The binder covers a mixed surface of hydrophobic patches and charged side chains, drawn from helices, strands and loops of the target, including its C-terminal tail. The target is the rRNA small subunit methyltransferase F RNA-binding PUA-like domain-containing protein of a Candidatus Woesearchaeota archaeon, possibly just one domain of it.

Target sequence: MSGLRNLKVLKSKEVKEIKQLIEKQFGAVVEGNLVFFLNTKENKIFISNQDIGLINFNDFNVNSIGLYLGELYNNEFRPSVEGAQLIAKTATKNILEVSREEALQYLQGKDIEKQTELQGFIILKCGSDIIGSTRKKEGKLLNFFPKQRRLPESVA

Starting minibinder, 88 residues: MMRVRMVLRQIEERVYELEIQVNGEEPKRRVISEEDLVEGSMNHMKEQGLDHVIRAALKLVKILDAQDFALMMGENEVTLDFEFSNAD

The predicted pose of the binder on its target:
Amino acid sequence: MSGLRNLKVLKSKEVKEIKQLIEKQFGAVVEGNLVFFLNTKENKIFISNQDIGLINFNDFNVNSIGLYLGELYNNEFRPSVEGAQLIAKTATKNILEVSREEALQYLQGKDIEKQTELQGFIILKCGSDIIGSTRKKEGKLLNFFPKQRRLPESVA
Amino acid sequence: MMRVRMVLRQIEERVYELEIQVNGEEPKRRVISEEDLVEGSMNHMKEQGLDHVIRAALKLVKILDAQDFALMMGENEVTLDFEFSNAD
């Protein structure tokens, strides 16, 4: 319950700044009548439909009232896995295709050894699937897949 | 067609009660860690190919992140209703 005490409903100026980062980085628009929340301890951004309890996530009912969008990081926005999926719907840049094998390595918590001219945060795509986001460092694409949710090594 | 209803309720950090009801029969419940939930789900999908494993992992992350947010808002329960199909 400690997370509840650190949760802040963002005002329209703060929301506009986040939307401007997303547009600048990915050429994307986050549409909808949404409420933005900031977890001030972790700098994580969540979004919710103002009509709470009516959110439908493709082919199943979830009684969740929101979605984890991403994290604010040094005046940039790092999309979460599901945030990248939402942003990719309208993104016009900073999307990078990876192979099935590279996608598996990423989901297992490994950096991807892959060259790109793209700068900043990059959304990773494998066919029709959006697997998350990355950033280039020292010739590698960094792994940001949640540590607790990594695929086991035996899947390879 | 198999109908599966699942309820995932967090009882402590990274520990869940998983309730599964198949075809309207009496629900069965067990306690499972987040790590075992992820591993078990992925092992089940291995037989259907790598694409299914990847898609299952992405769906599970989305569900678990939604559960984390629900907890921040004072709820402790995420309900999953889906029909299992071999055609998917």

All structures and binding effects here are computed, not measured, and may be mistaken.

The binder's second helix supplies most of the contacts, with help from its first helix and a few loop and strand residues. Each design makes several replacements in the current lead, which to begin with is the starting sequence.

The first design is E34S+V61R+K62P. Binder Glu34, in a loop, forms a salt bridge with target Arg149. In the second helix, Val61 rests against target Val81, Phe145 and Arg149, and Lys62 against target Phe57. The prediction is severely impaired binding, with no reliable placement on the target. Plausibly, arginine fits poorly in a hydrophobic site beside another arginine, while proline disrupts the helix.

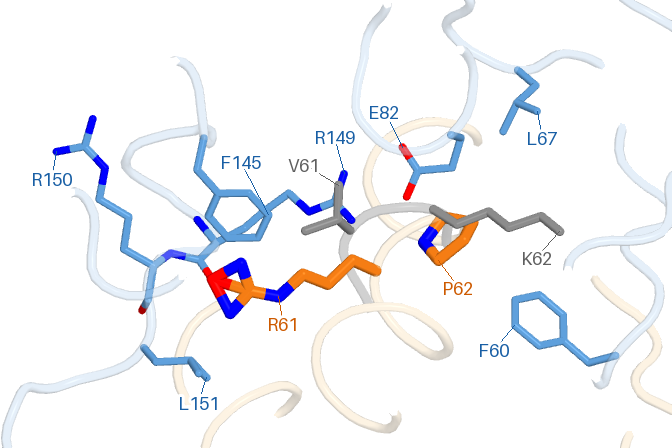
V61R and K62P near target Phe60, Glu82, Phe145 and Arg149, with old side chains gray, new ones orange and target residues blue. Throughout, dashed lines are the polar contacts of just the one model drawn; the description keeps to bonds found in a majority of the models.

Next is L64F+D68N+F69Q, all in the second helix. Leu64 lies against target Arg149, Asp68 pairs with its charge, and Phe69 nestles among target Phe37, Phe46, Ile65 and Gly66. This variant should bind far less tightly than the current lead. No convincing complex emerges. Neutralizing the aspartate and putting a polar amide into an aromatic patch are both likely costs.

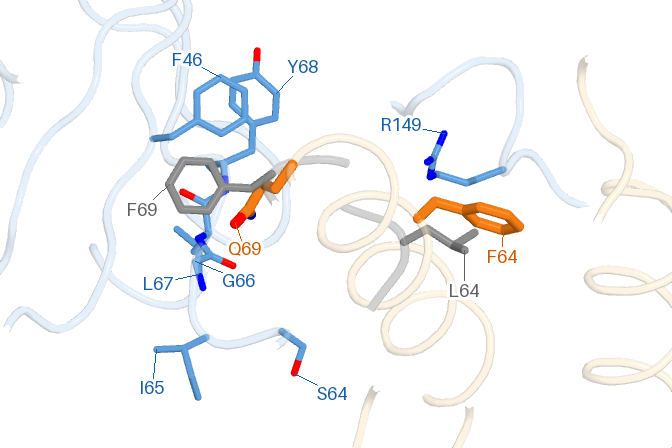
F69Q and L64F with target Phe46, Ile65, Gly66 and Arg149.

E12G+N23D+Q67L changes a strand, a loop and the second helix, at positions with no steady hold on the target. The combination appears beneficial to predicted binding and becomes the current lead. The new residues make no steady contact either. Elsewhere, binder Lys59 meets target Phe60 and binder Met72 gains a backbone hydrogen bond to target Leu4, while binder Lys46 largely lets go of the target's tail. Any benefit is presumably indirect.

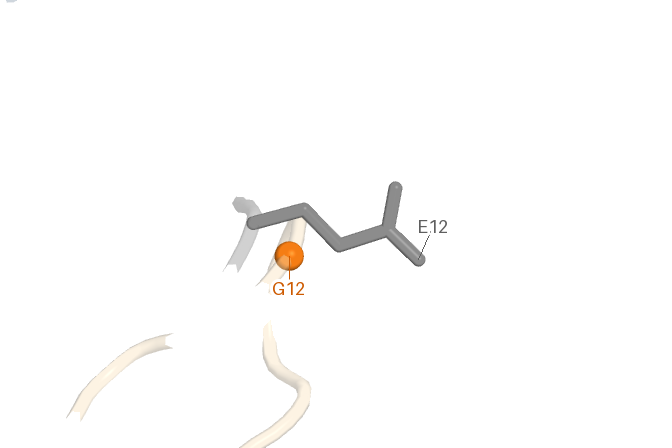
E12G, with no target residue near enough to draw.

In A66K+M72E+E75P, binder Ala66 grazes target Ser64 and Gly66, Met72 adds packing on target Leu7 and Phe46 to its backbone bond, and loop residue Glu75 touches target Ile65. Swap these in and the predicted result is a much weaker binder. It has no dependable pose. Lysine may crowd the target loop, or proline may restrict the binder's own, but the replacements cannot be separated.

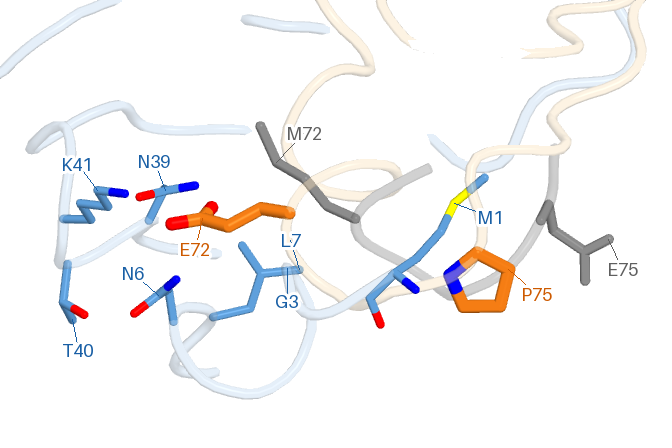
M72E and E75P, overlaid on the earlier design's pose, near target Asn6, Leu7 and Asn39.

K62I+D68T+E77Q comes next. Binder Lys62 now contacts target Phe57, Glu82 and Gln85, hydrogen bonding to the glutamine. Asp68 bridges to target Arg149, and strand residue Glu77 has no steady partner. Modelling gives sharply impaired binding and no trustworthy pose. The salt bridge is again removed, and β-branched isoleucine and threonine are both less suited to a helix than lysine or alanine.

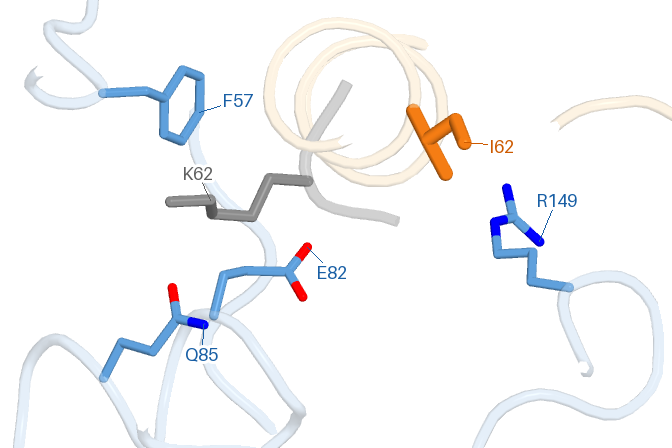
K62I, overlaid on the earlier design's pose, with target Phe57, Glu82 and Gln85.

With G74D+L80F+F82W, the old Gly74 just brushes target Leu4 from a loop, while binder strand residues Leu80 and Phe82 lie on target Phe60, the leucine also reaching target Val62. The variant should bind about as well as the current lead, which stays. Asp74 skims the target's N-terminus, Phe80 keeps target Phe60, and Trp82 hardly reaches it. Extra aromatic bulk seems to buy little at this edge.

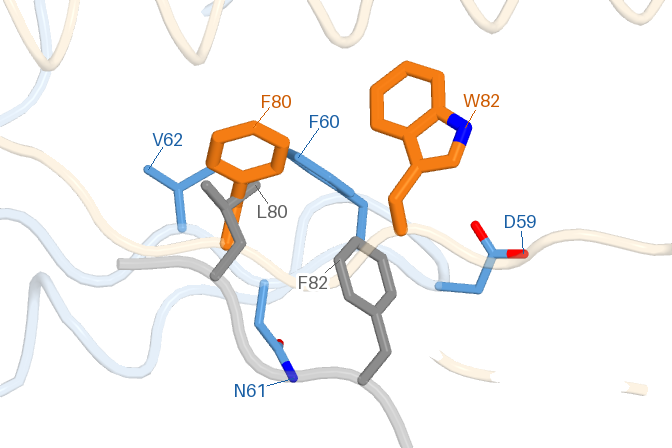
L80F and F82W beside target Phe60 and Val62.

L50R+V61I+E75L replaces binder Leu50, which leans from a loop onto target Arg100 and Leu104, along with Val61 on the target's Val81/Phe145 patch and Glu75 on target Ile65. The set appears detrimental to predicted binding. Ile61 keeps the valine's partners and adds target Pro146, but Arg50 has no steady contact and Leu75 only grazes Ile65. Repulsion between binder Arg50 and target Arg100 is one possible cause.

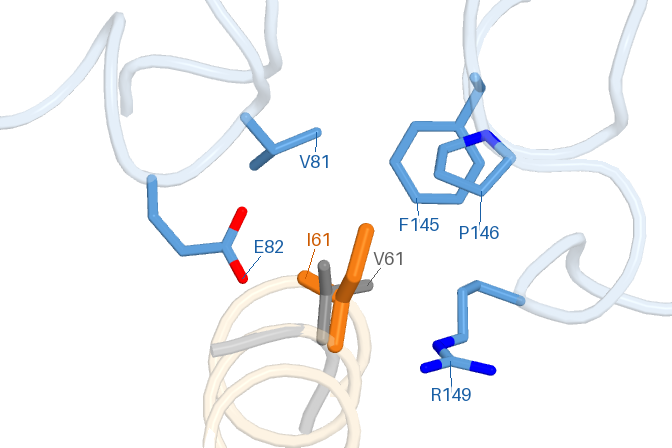
V61I among target Val81, Phe145, Pro146 and Arg149.

I54L+V61K+D65R runs along the second helix. Ile54 touches target Leu107, Val61 occupies its hydrophobic patch, and Asp65 sits against target Tyr68 and Glu82 while bridging to Arg149. With these swapped in, the binder is expected to end up far weaker. No credible pose is found. Although target Glu82 might seem to invite a positive partner, both new charges would also be close to target Arg149, which probably repels them.

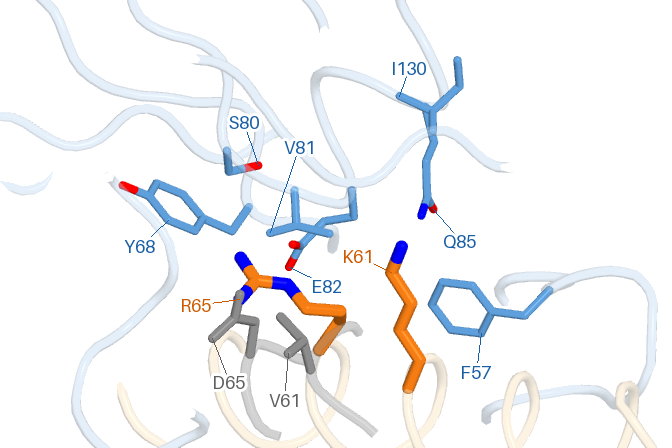
D65R and V61K, overlaid on the earlier design's pose, near target Tyr68, Val81 and Glu82.

In R14E+K46R+D51N, binder loop residue Arg14 touches target Gln148, Lys46 in the first helix brushes target Ser154 and Val155, and loop residue Asp51 forms a salt bridge with target Arg100. The computed outcome is greatly impaired binding, without a well-defined complex. Losing that salt bridge may matter, though such modest changes in contact hardly explain so large a drop.

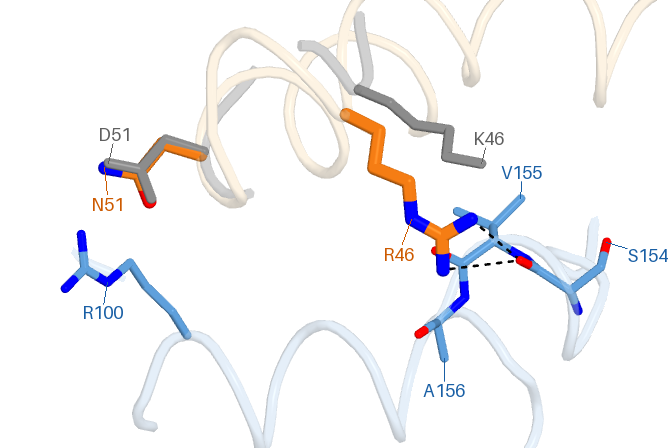
K46R and D51N near target Arg100, Ser154 and Val155.

M2L+R14E+H44F again replaces the arginine on target Gln148, together with strand residue Met2 and first-helix His44, neither of which has a steady target contact. This variant should bind far more tightly, and it becomes the current lead. None of the new side chains holds the target. Instead, binder Val38 packs against target Arg149, and binder Glu39 meets target Pro152 and hydrogen bonds to Ser154. Binder Glu34 loses its salt bridge and Leu50 its packing. The first helix may be seated better, but no single replacement can be credited. R14E has now accompanied opposite outcomes, so it cannot decide the result alone.

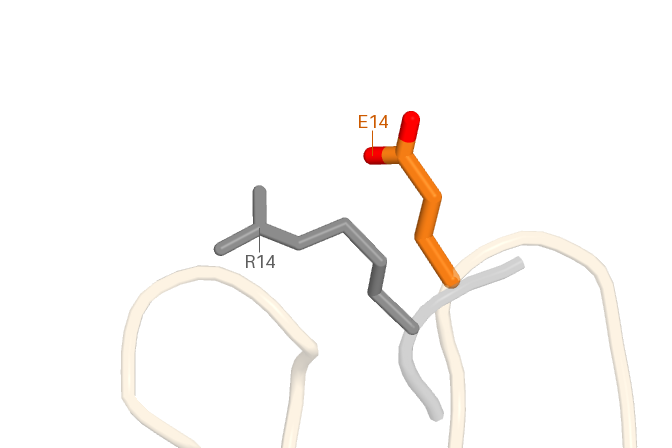
R14E, with the old binder overlaid on the new pose and no target residue close enough to show.

M42V+I54W+K62H alters Met42, which covers target Leu151 and Val155 from the first helix, Ile54 on target Leu104 and Leu107, and Lys62, now only loosely near target Asp59, Leu67 and Glu82. It appears harmful to predicted binding. Trp54 spreads over target Arg100, Ala103, Leu107, Cys126 and Ile131 and hydrogen bonds to Asp129, while His62 touches target Glu82. However, binder Val42, Val38 and Ala57 all lose target Leu151. Uncovering that leucine may outweigh the tryptophan's wider reach.

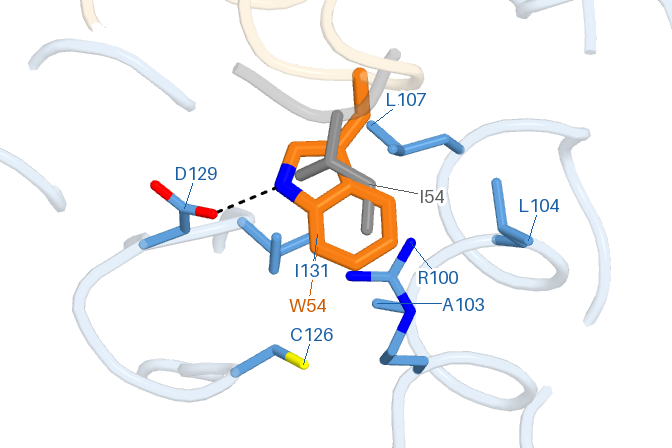
I54W with target Arg100, Leu104, Leu107, Asp129 and Ile131.

For A57S+F69G+L80I, binder Ala57 starts on target Leu151, Phe69 in the patch around target Leu7, Phe37, Phe46 and Ile65, and Leu80 just within reach of target Asn61. Make these swaps and the model gives a weaker binder. Ser57 and Ile80 keep their predecessors' contacts, whereas Gly69 has no steady ones. The vacated patch is the likeliest cause, and glycine may also loosen the helix.

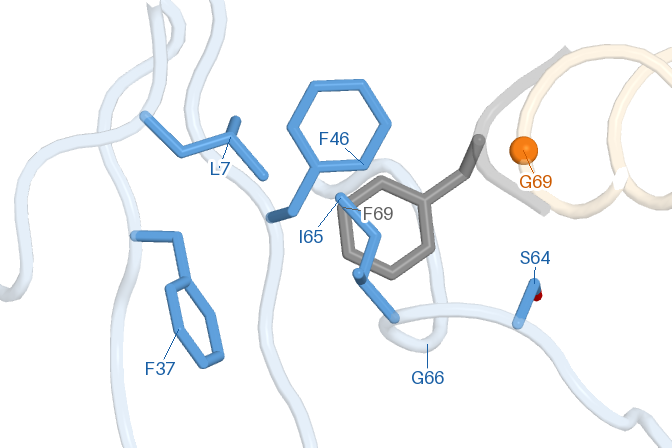
F69G facing target Leu7, Phe37, Phe46 and Ile65.

D65R+D68K+F69L replaces both binder aspartates that pair with target Arg149, plus the phenylalanine in the aromatic patch. The prediction is drastically impaired binding, and no pose can be trusted. Attraction to Arg149 probably turns into repulsion, with leucine covering less of the patch than the ring does.

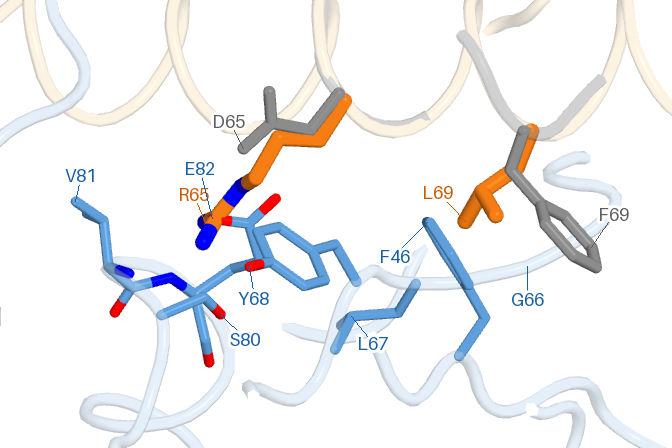
D65R and F69L, overlaid on the earlier design's pose, near target Phe46, Tyr68 and Glu82.

A57F+M72E+T79E changes Ala57 on target Leu151, Met72 on target Phe46, and strand residue Thr79, which skims target Asn61, Asn63 and Ser64. The variant should bind less tightly than the current lead. Phe57 extends to target Leu107, Phe145, Arg149 and Arg150, Glu72 shifts to target Gly3 and Leu7 with a backbone bond to Leu4, and Glu79 has no steady partner. Binder Val38 and Met42 both come off target Leu151, suggesting that the new ring displaces the first helix.

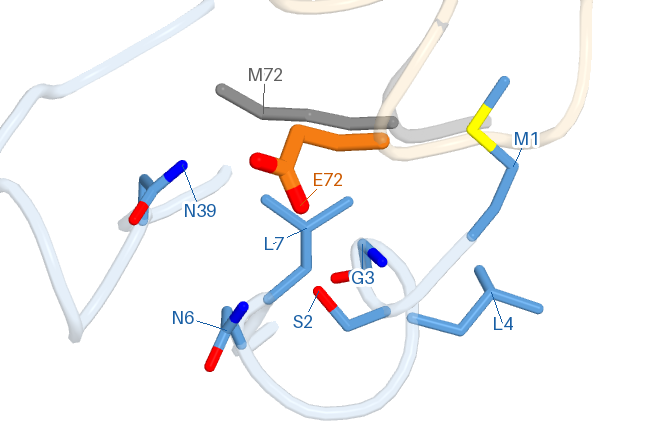
M72E beside target Gly3, Leu4 and Leu7.

In A57S+L58F+E75D, the old residues are Ala57 on target Leu151, its helix neighbor Leu58 on target Ile131, and Glu75 lightly touching target Ile65. The combination appears strongly detrimental to predicted binding. Ser57 keeps Leu151, Phe58 adds target Val81, Leu107 and Ile130, and Asp75 grazes target Asn61 and Val62. These contacts do not explain the drop, though the ring may be too bulky or the serine too polar.

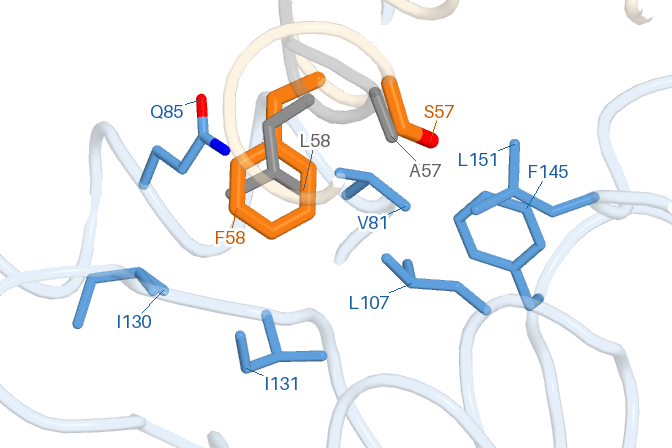
L58F and A57S with target Val81, Leu107, Ile131 and Leu151.

A57E+K59F+M72E replaces Ala57 on target Leu151, Lys59 in its salt bridge with target Asp59, and Met72 on target Phe46. After the swap, the binder is expected to bind much like the current lead, which is retained. Glu57 reaches target Leu107 and Phe145 as well as Leu151, and Phe59 has no steady contact. Glu72 hydrogen bonds to target Asn6 and the Leu4 backbone. Gains may offset losses, but M72E is evidently tolerable in some company, and position 57 need not be tiny.

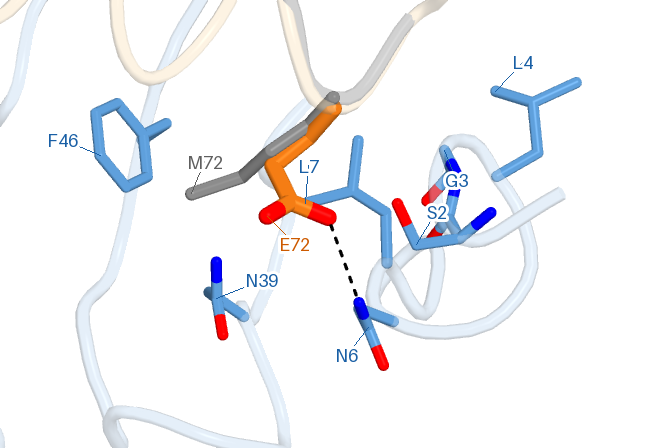
M72E near target Leu4, Asn6, Leu7 and Phe46.

A57F+D65A+F69V changes Ala57 on target Leu151, Asp65 between target Glu82 and Arg149, and Phe69 in the aromatic patch. Computed binding is heavily impaired. Phe57 spreads out as before, and binder Val38 and Met42 again lose target Leu151. Ala65 scarcely reaches Glu82 or Arg149, and Val69 keeps only target Phe46 and Ile65. Weakening these sites together probably accounts for the size of the loss.

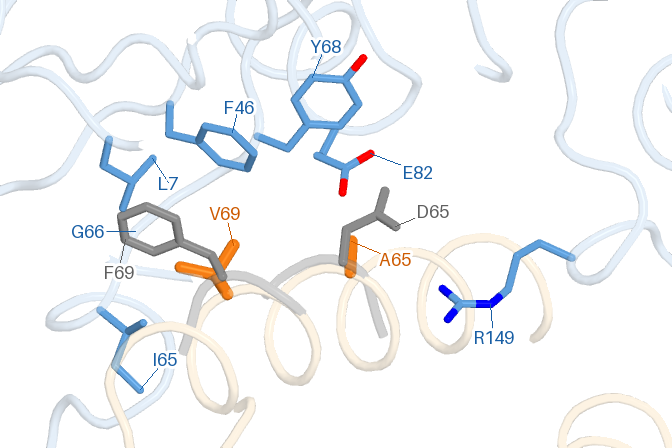
F69V and D65A with target Phe46, Ile65, Glu82 and Arg149.

E39K+K62M+A66V replaces Glu39, which lies on target Pro152 and Val155 and hydrogen bonds to Ser154, along with the lightly engaged Lys62 and Ala66. This variant should bind about as tightly as the current lead, and is not carried forward. Lys39 keeps the packing but loses the hydrogen bond, Met62 contacts target Phe60 and Glu82, and Val66 meets target Val62 and Ser64. The extra packing may simply balance the lost bond.

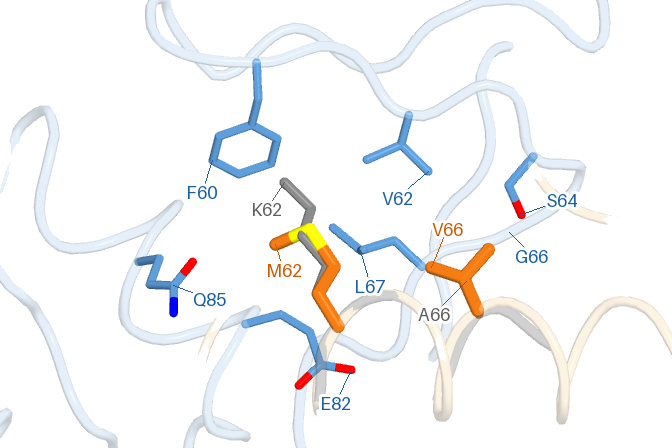
K62M and A66V near target Phe60, Val62, Ser64 and Glu82.

The best design overall is therefore the starting binder with M2L+E12G+R14E+N23D+H44F+Q67L. It is predicted to bind far better than the start, with a confidently modelled interface.

Final sequence: MLRVRMVLRQIGEEVYELEIQVDGEEPKRRVISEEDLVEGSMNFMKEQGLDHVIRAALKLVKILDALDFALMMGENEVTLDFEFSNAD

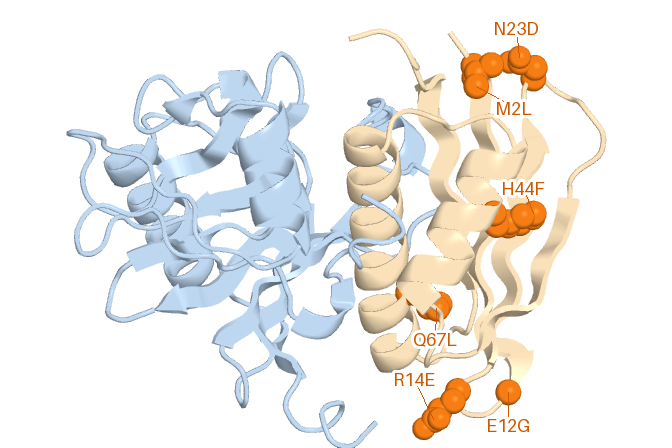
The final complex, with the target pale blue, the binder pale orange and side chains that differ from the start as orange spheres.

For this target, the predictions favor a second helix that offers acidic side chains at binder positions 65 and 68 to target Arg149, and a large aromatic at 69 to the patch around target Phe37 and Phe46. Every design altering any of these fares worse, although always with other replacements present. The preferred pattern also has a compact hydrophobic residue at binder 61 against target Val81 and Phe145, aliphatic ones at 54 and 58 against target Leu107 and Ile131, and Arg55 paired with target Asp129. Binder Val38, Met42 and Ala57 together cover target Leu151, while Glu39 lies along the tail.

The predictions argue against positive charge at binder 61, 65 or 68, proline within the second helix, and bulky rings at 54, 57 or 58, where broader contact accompanies poorer outcomes. Binder positions 39, 59, 72, 80 and 82 look more forgiving. Both improvements come from replacements that make no steady target contact themselves, so the favored approach is to preserve the central contacts and vary the scaffold that presents them.